The starting design is an 80-residue helical minibinder that lies against a largely helical face of its target, the bacterial S23 ribosomal protein.

Target sequence: MVKSHKDLKVWEESMLLVKDVYEMTNSFPPDERFTLGQQMRRSAISIPSNIAEGAGRRGNKEWVRFIYISLGSLSELETQIDIAKMLGFIEENKIIIDRVTFIRIMATKLIASLDNSTT

Starting binder sequence: SDEERAESFKEIAERFAEQGLTEEEARQDREFLRENFGIEVPEDLDSPWEAVLEAWDRDPEEMIRQFRRLREEELARRRR

Folding the sequences together gives this model.
Amino acid sequence: MVKSHKDLKVWEESMLLVKDVYEMTNSFPPDERFTLGQQMRRSAISIPSNIAEGAGRRGNKEWVRFIYISLGSLSELETQIDIAKMLGFIEENKIIIDRVTFIRIMATKLIASLDNSTT
Amino acid sequence: SDEERAESFKEIAERFAEQGLTEEEARQDREFLRENFGIEVPEDLDSPWEAVLEAWDRDPEEMIRQFRRLREEELARRRR
């Protein structure tokens, strides 16, 4: 169980999501890059940041707490992507939808694994 | 949309159903599916993720609703 967060598939995918969000927001209208785009980038960065923070902490319960923080940021980012689509800043983006879904599932599975590892 | 997100989950379940799982991984995934989707996995399946695909075949609209609920619960809930 004691591993660097860099060995976690969920962390790796969240780093790729950050890249996806930066690429997406670079295509926003210029004034939206500094408003909605900045908020989306901040939310995206928070995801791998909190996974890494939890992995550096002592105990599975602290790790779970930070993974939930990451899931909150993921859900916030998902809403911001929906807003961007509604406003016409982006088109359908299946790659990002798939990556968000994968991160959600993997993070939730990791939480379940950590909660059940007391045996 | 909720449909796109649920379809993404189905594709991920297909991918996981193709993977080889250890006995411990399969046990964990059965519990995950029961707790988060309300899916009772038959013991005779080669992969617990096949139960997800069977649920999609049986009632795809219910699977969309369950995945929406999972996402909504994460939006509404924080653990401290």

All structures here are computed, and the effect of each mutation is inferred from the modelled interface rather than measured.

The binder's first helix rests Phe9, Ile12 and Phe16 on a mostly nonpolar patch formed by the target's Thr101, Phe102, Ile105 and Met106. From the second helix, Phe32 covers the target's Ile105, Thr108 and Lys109, while Asp29 pairs with that lysine. Other salt bridges join the binder's Arg5 to the target's Glu78 and Asp82, and the fourth helix's Arg71 and Glu74 to the target's Glu78 and Arg104, respectively.

Trial 1 makes I12V in the first helix, where Ile12 sits against the target's Thr101 and Phe102. The mutation is predicted to be tolerated, with no real gain, so it is not kept. Valine reaches the same residues, which suggests that a slightly smaller branched side chain can do this job. Elsewhere, binder Phe32 loses its packing with target Ile105, as does binder Arg71 with target Glu78.

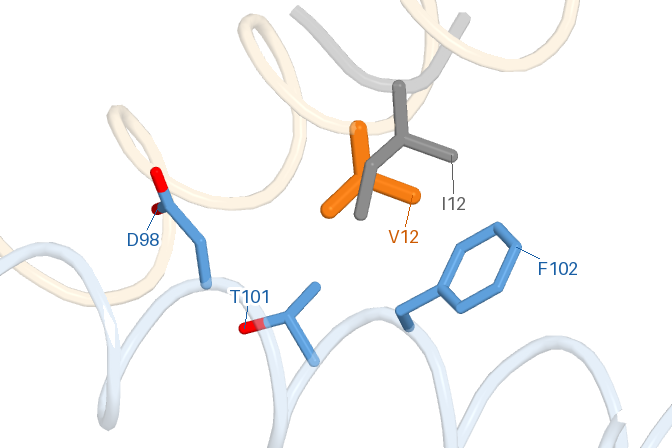
I12V beside target Asp98, Thr101 and Phe102, with the old side chain in gray, the new one in orange and target residues in blue. Only one of the repeated predictions is pictured each time, with dashes for its possible hydrogen bonds; the text goes by what most predictions agree on, which may be fewer bonds.

Trial 2 tries E4H+I12Y, both in the first helix. Glu4 touches the target's Ile97 and lies near the like-charged Glu92, while Ile12 rests on the nonpolar patch. The pair ranks worse than the starting design, and the variant cannot be placed reliably on the target. Tyrosine may be too bulky for a site that accepts isoleucine and valine, but the histidine could also be responsible.

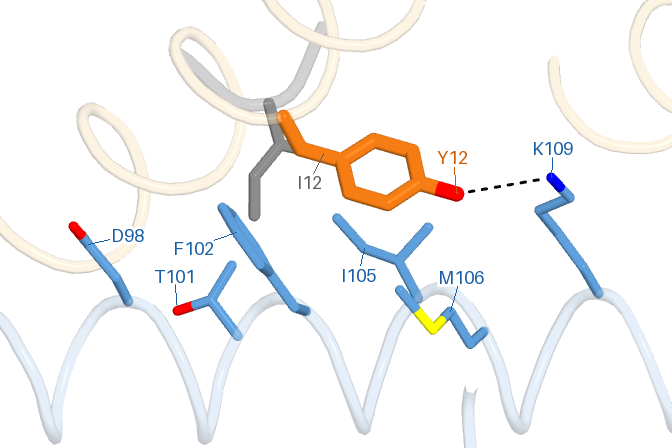
I12Y among target Asp98, Thr101, Phe102, Ile105, Met106 and Lys109.

In trial 3, F9E replaces a first-helix ring that leans on the target's Ile105. This is predicted to diminish binding greatly, and no dependable bound arrangement emerges. A likely reason is that glutamate gives up hydrophobic packing and brings a charge into surroundings that cannot compensate for its loss of water.

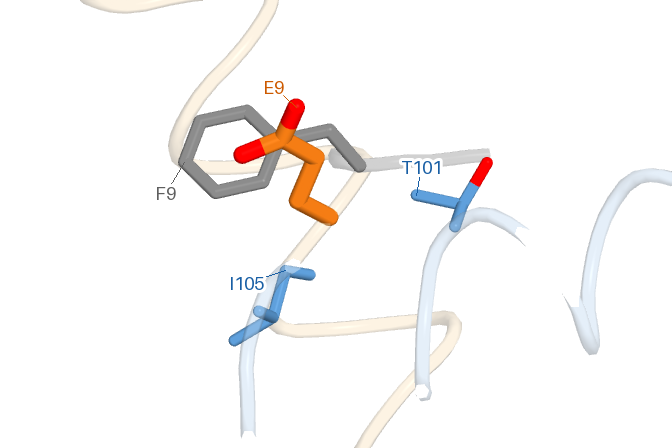
F9E next to target Thr101 and Ile105.

Trial 4 combines S8A+D29L. The binder's Ser8, in the first helix, hydrogen-bonds to the target's Asp98 and Thr101, and its Asp29 forms the salt bridge with target Lys109. The predicted effect is strongly negative, and the binder's position becomes uncertain. Neither new side chain can make those polar interactions, although this trial cannot tell us which loss matters more.

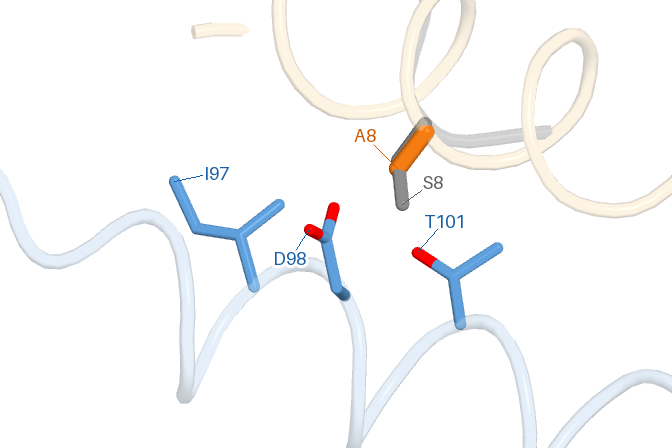
S8A near target Ile97, Asp98 and Thr101, with the variant superimposed on the earlier pose.

Trial 5 changes only the partner of target Lys109, through D29Q. It is computed to be highly unfavorable, leaving no trustworthy contacts to inspect. Glutamine can still hydrogen-bond, but it is neutral and longer than aspartate, so either charge or fit could explain the result.

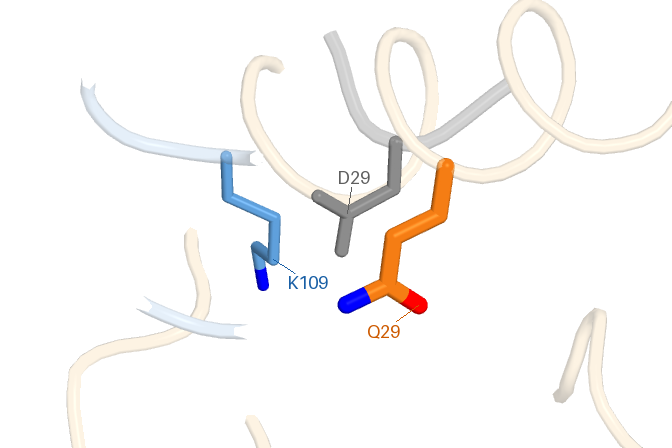
D29Q and target Lys109, with the variant overlaid on the earlier pose.

Trial 6, D29N, swaps the same salt-bridging aspartate for an amide of almost identical size. It ranks far worse than the starting design, which remains the best design so far. Again the binder has no well-defined placement. Because asparagine preserves the shape, the negative charge facing target Lys109 is probably what counts, and leucine and glutamine lack it too.

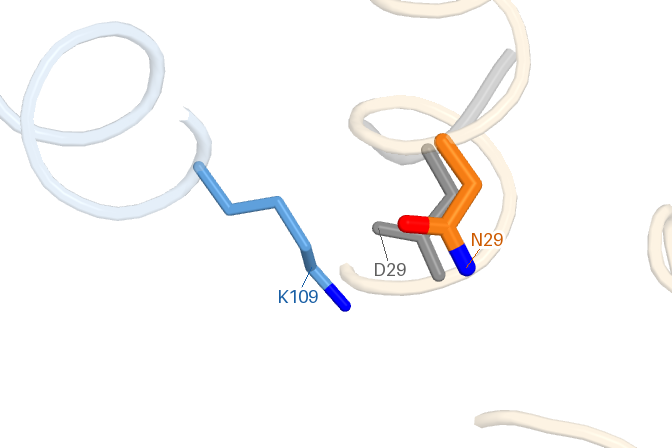
D29N and target Lys109, with the variant set onto the earlier pose.

Trial 7 reverses a charge in the first helix with E11R. Glu11 forms a salt bridge with the target's Lys94 but also lies close to its Asp98. The mutation is predicted to boost binding and is carried forward. Arg11 now pairs with Asp98 and has Lys94 as its like-charged neighbor, while binder Ser8 stops packing against target Thr101. Asp98 thus seems the more valuable partner, perhaps because a long, flexible lysine escapes repulsion more easily than a short aspartate.

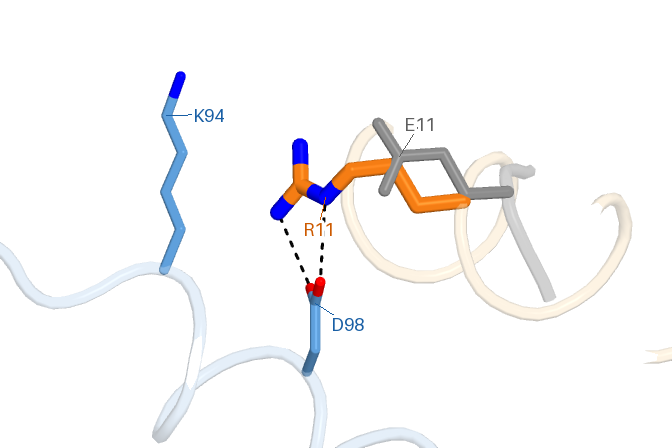
E11R with target Lys94 and Asp98.

Trial 8 adds I12K+L75N to that design. Here Ile12 contacts the target's Asp98, Thr101, Phe102 and Ile105, and Leu75, in the loop after the fourth helix, touches the target's Ser75. The combination is predicted to be very damaging, and the modelled complex is too uncertain to read. Lysine on the nonpolar patch is a plausible cause, but the lost leucine packing may contribute.

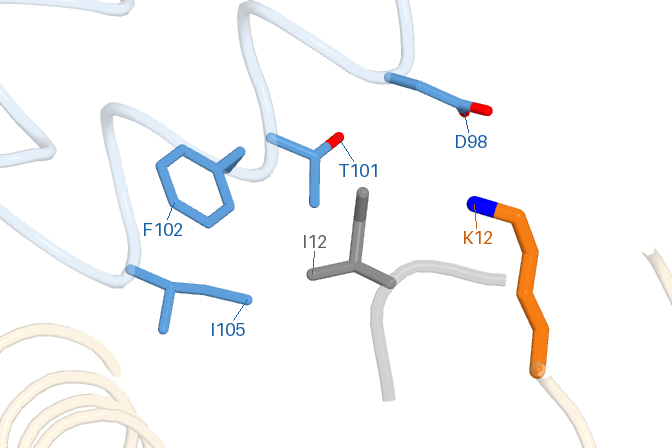
I12K among target Asp98, Thr101, Phe102 and Ile105, with the variant superimposed on the earlier pose.

In trial 9, L70F enlarges a fourth-helix residue that only grazes the target's Thr108. The variant ranks far better and becomes the best design so far. The new ring lies against the target's Arg104, Ile105 and Thr108, apparently filling space that leucine leaves open. Arginine and threonine are polar, but their carbon atoms offer useful surface for this kind of packing.

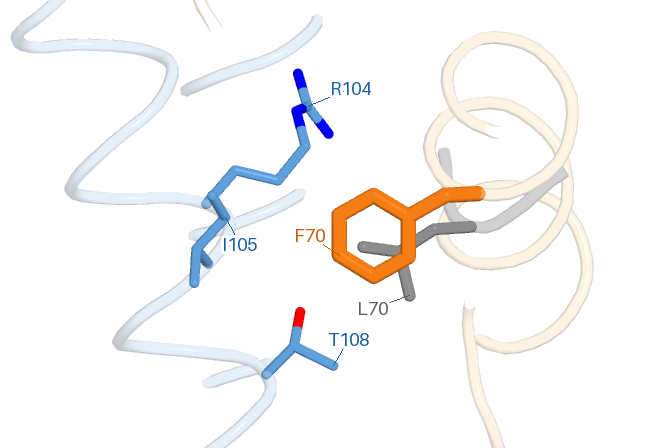
L70F beside target Arg104, Ile105 and Thr108.

Trial 10 makes R71L at the next position, where Arg71 bridges to the target's Glu78 and lies along its Arg104 despite their shared charge. The predicted effect is large and negative, with no credible docking of the variant. Removing the repulsion from Arg104 presumably cannot make up for losing the salt bridge, so a nearby like charge is not sufficient reason to replace a residue.

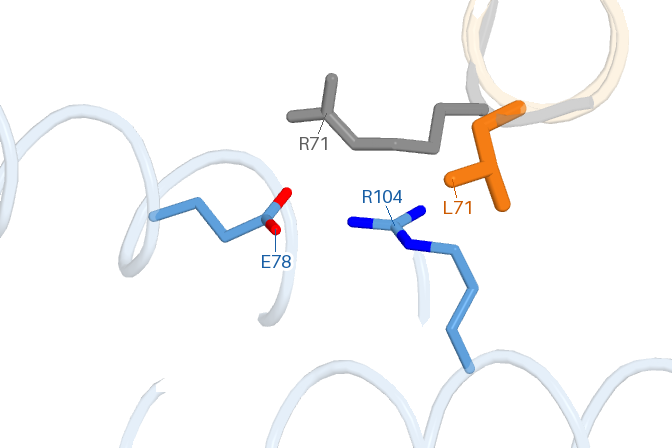
R71L with target Glu78 and Arg104, the variant overlaid on the earlier pose.

Trial 11 tests D29A+E74D. Asp29 still pairs with the target's Lys109, while Glu74 now hydrogen-bonds to the target's Thr108. Together the mutations are predicted to diminish binding sharply, and where the binder sits is unresolved. Losing the charge at position 29 could be enough, judging from the other replacements there, so we learn little about shortening Glu74.

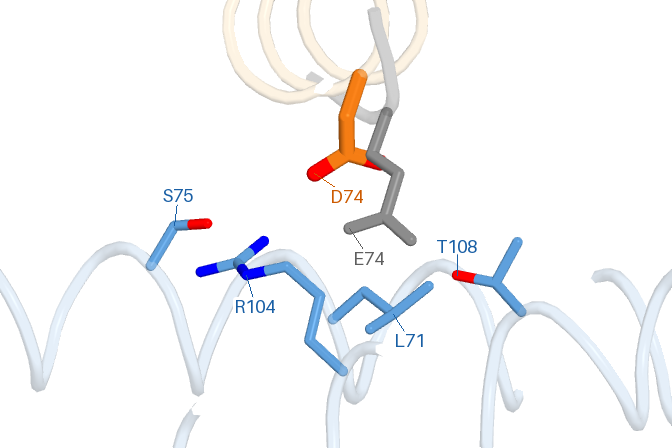
E74D near target Leu71, Ser75, Arg104 and Thr108, with the variant set onto the earlier pose.

Trial 12, F70Y, adds a hydroxyl to the ring that covers the target's Arg104, Ile105 and Thr108. The change is computed to be roughly neutral, and phenylalanine stays. Tyrosine hydrogen-bonds to Thr108 and the backbone of Arg104 and still rests against both, but it no longer packs against Ile105. Binder Phe67 also loses touch with target Thr101. The polar gains may simply balance the packing losses.

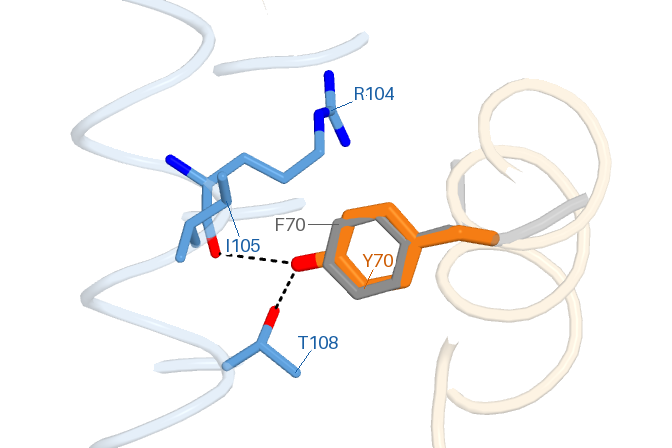
F70Y beside target Arg104, Ile105 and Thr108.

Trial 13 introduces S1Q+E74S. Ser1, at the binder's amino terminus, has no consistent contact with the target, and Glu74 has its hydrogen bond to target Thr108. The pair is predicted to be advantageous, and both mutations join E11R and L70F in the best design so far. Gln1 reaches the target's Asp82, while Ser74 touches and hydrogen-bonds to the target's Arg104. Either new contact could account for the gain, as neither mutation is tested alone.

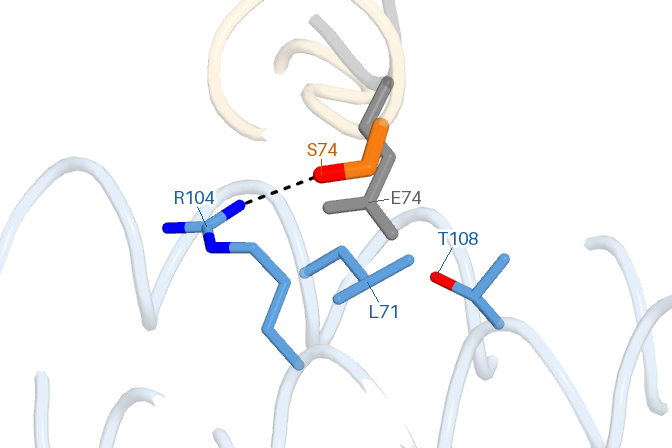
E74S with target Leu71, Arg104 and Thr108.

In trial 14, S74Q lengthens the side chain that now bonds to target Arg104. It ranks about level with the best design so far, so serine is retained. Glutamine keeps the Arg104 interactions and adds a hydrogen bond to target Thr108, but binder Phe70 loses contact with target Ile105. Position 74 appears to accept neutral polar residues of different lengths, and once more an added hydrogen bond brings no net benefit.

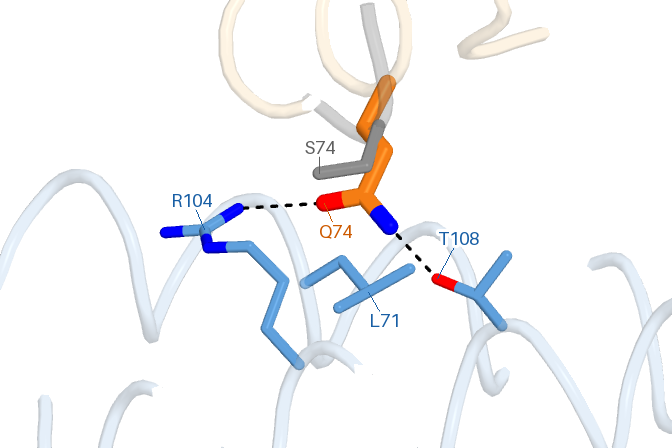
S74Q with target Leu71, Arg104 and Thr108.

Trial 15 removes hydroxyls with S8A+S74M. Ser8 hydrogen-bonds to the target's Asp98, Thr101 and Ile97 backbone, and Ser74 to the target's Arg104. The result is computed to be unfavorable, and both serines stay. Ala8 sits against the same neighbors without those bonds, Met74 turns to the target's Tyr68 and Thr108, and binder Ile12 regains contact with target Phe102. The added packing seems not to repay the lost hydrogen bonds, though the cost cannot be assigned to either site.

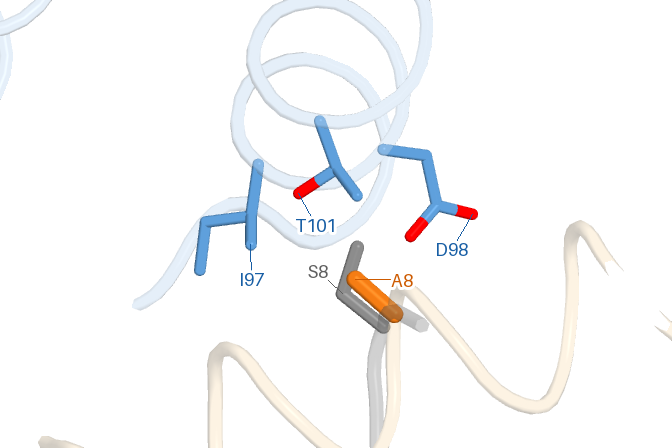
S8A beside target Ile97, Asp98 and Thr101.

Trial 16 pairs F70I+R78L. Phe70 spans the target's Arg104, Ile105 and Thr108, whereas Arg78, in the binder's tail, just brushes the target's Ile69 and Gly72. This variant ranks far worse and is set aside. Ile70 makes no lasting contact with the target, and binder Ser74 loses its hydrogen bond to Arg104. There are gains too: Leu78 settles on target Ile69, binder Arg77 hydrogen-bonds to target Tyr68, and binder Ile12 meets target Phe102. Loss of the ring is the likelier cause, since leucine at position 70 also fares much worse than phenylalanine, but R78L is not tested separately.

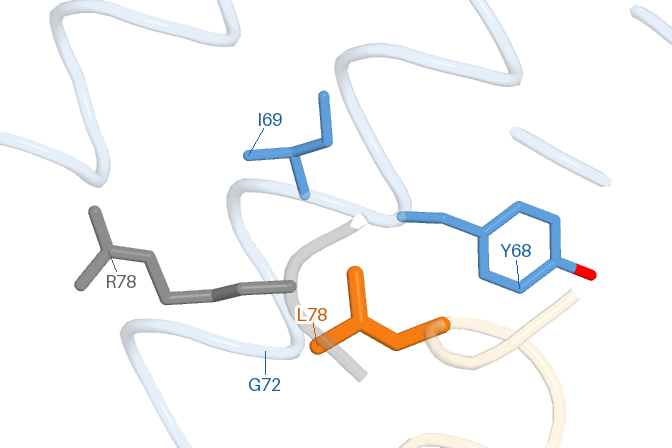
R78L near target Tyr68, Ile69 and Gly72, with the old binder superimposed on the new pose.

The best design overall is the one from trial 13, carrying S1Q+E11R+L70F+E74S. It ranks far better than the starting design, and its interface is predicted with confidence.

Final binder sequence: QDEERAESFKRIAERFAEQGLTEEEARQDREFLRENFGIEVPEDLDSPWEAVLEAWDRDPEEMIRQFRRFREESLARRRR

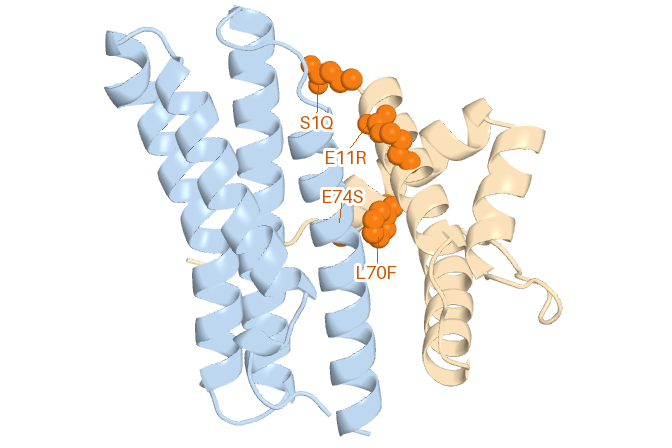
The whole final complex, with the target in pale blue, the binder in pale orange and the side chains that differ from the start as orange spheres.

Against this target, the predictions favor a binder that covers the surface from Thr101 to Thr108 with hydrophobic side chains. On the binder, that means an aromatic ring at position 70, phenylalanine or tyrosine, together with Phe9 and a branched nonpolar residue, isoleucine or valine, at position 12. Binder Phe16, Phe32 and Phe67 also line this surface, though no trial tests them.

Around that core, the predictions favor matched charges: binder Asp29 for target Lys109, binder Arg71 for target Glu78, and binder Arg11 for target Asp98. With less certainty, because much of the evidence comes from paired mutations, they also favor serine at binder position 8, serine or glutamine at 74, and possibly glutamine at 1. They argue most clearly against neutralizing position 29, replacing Arg71 with leucine, putting an acid at 9 or giving up the ring at 70, and more tentatively against a bulky or charged side chain at 12.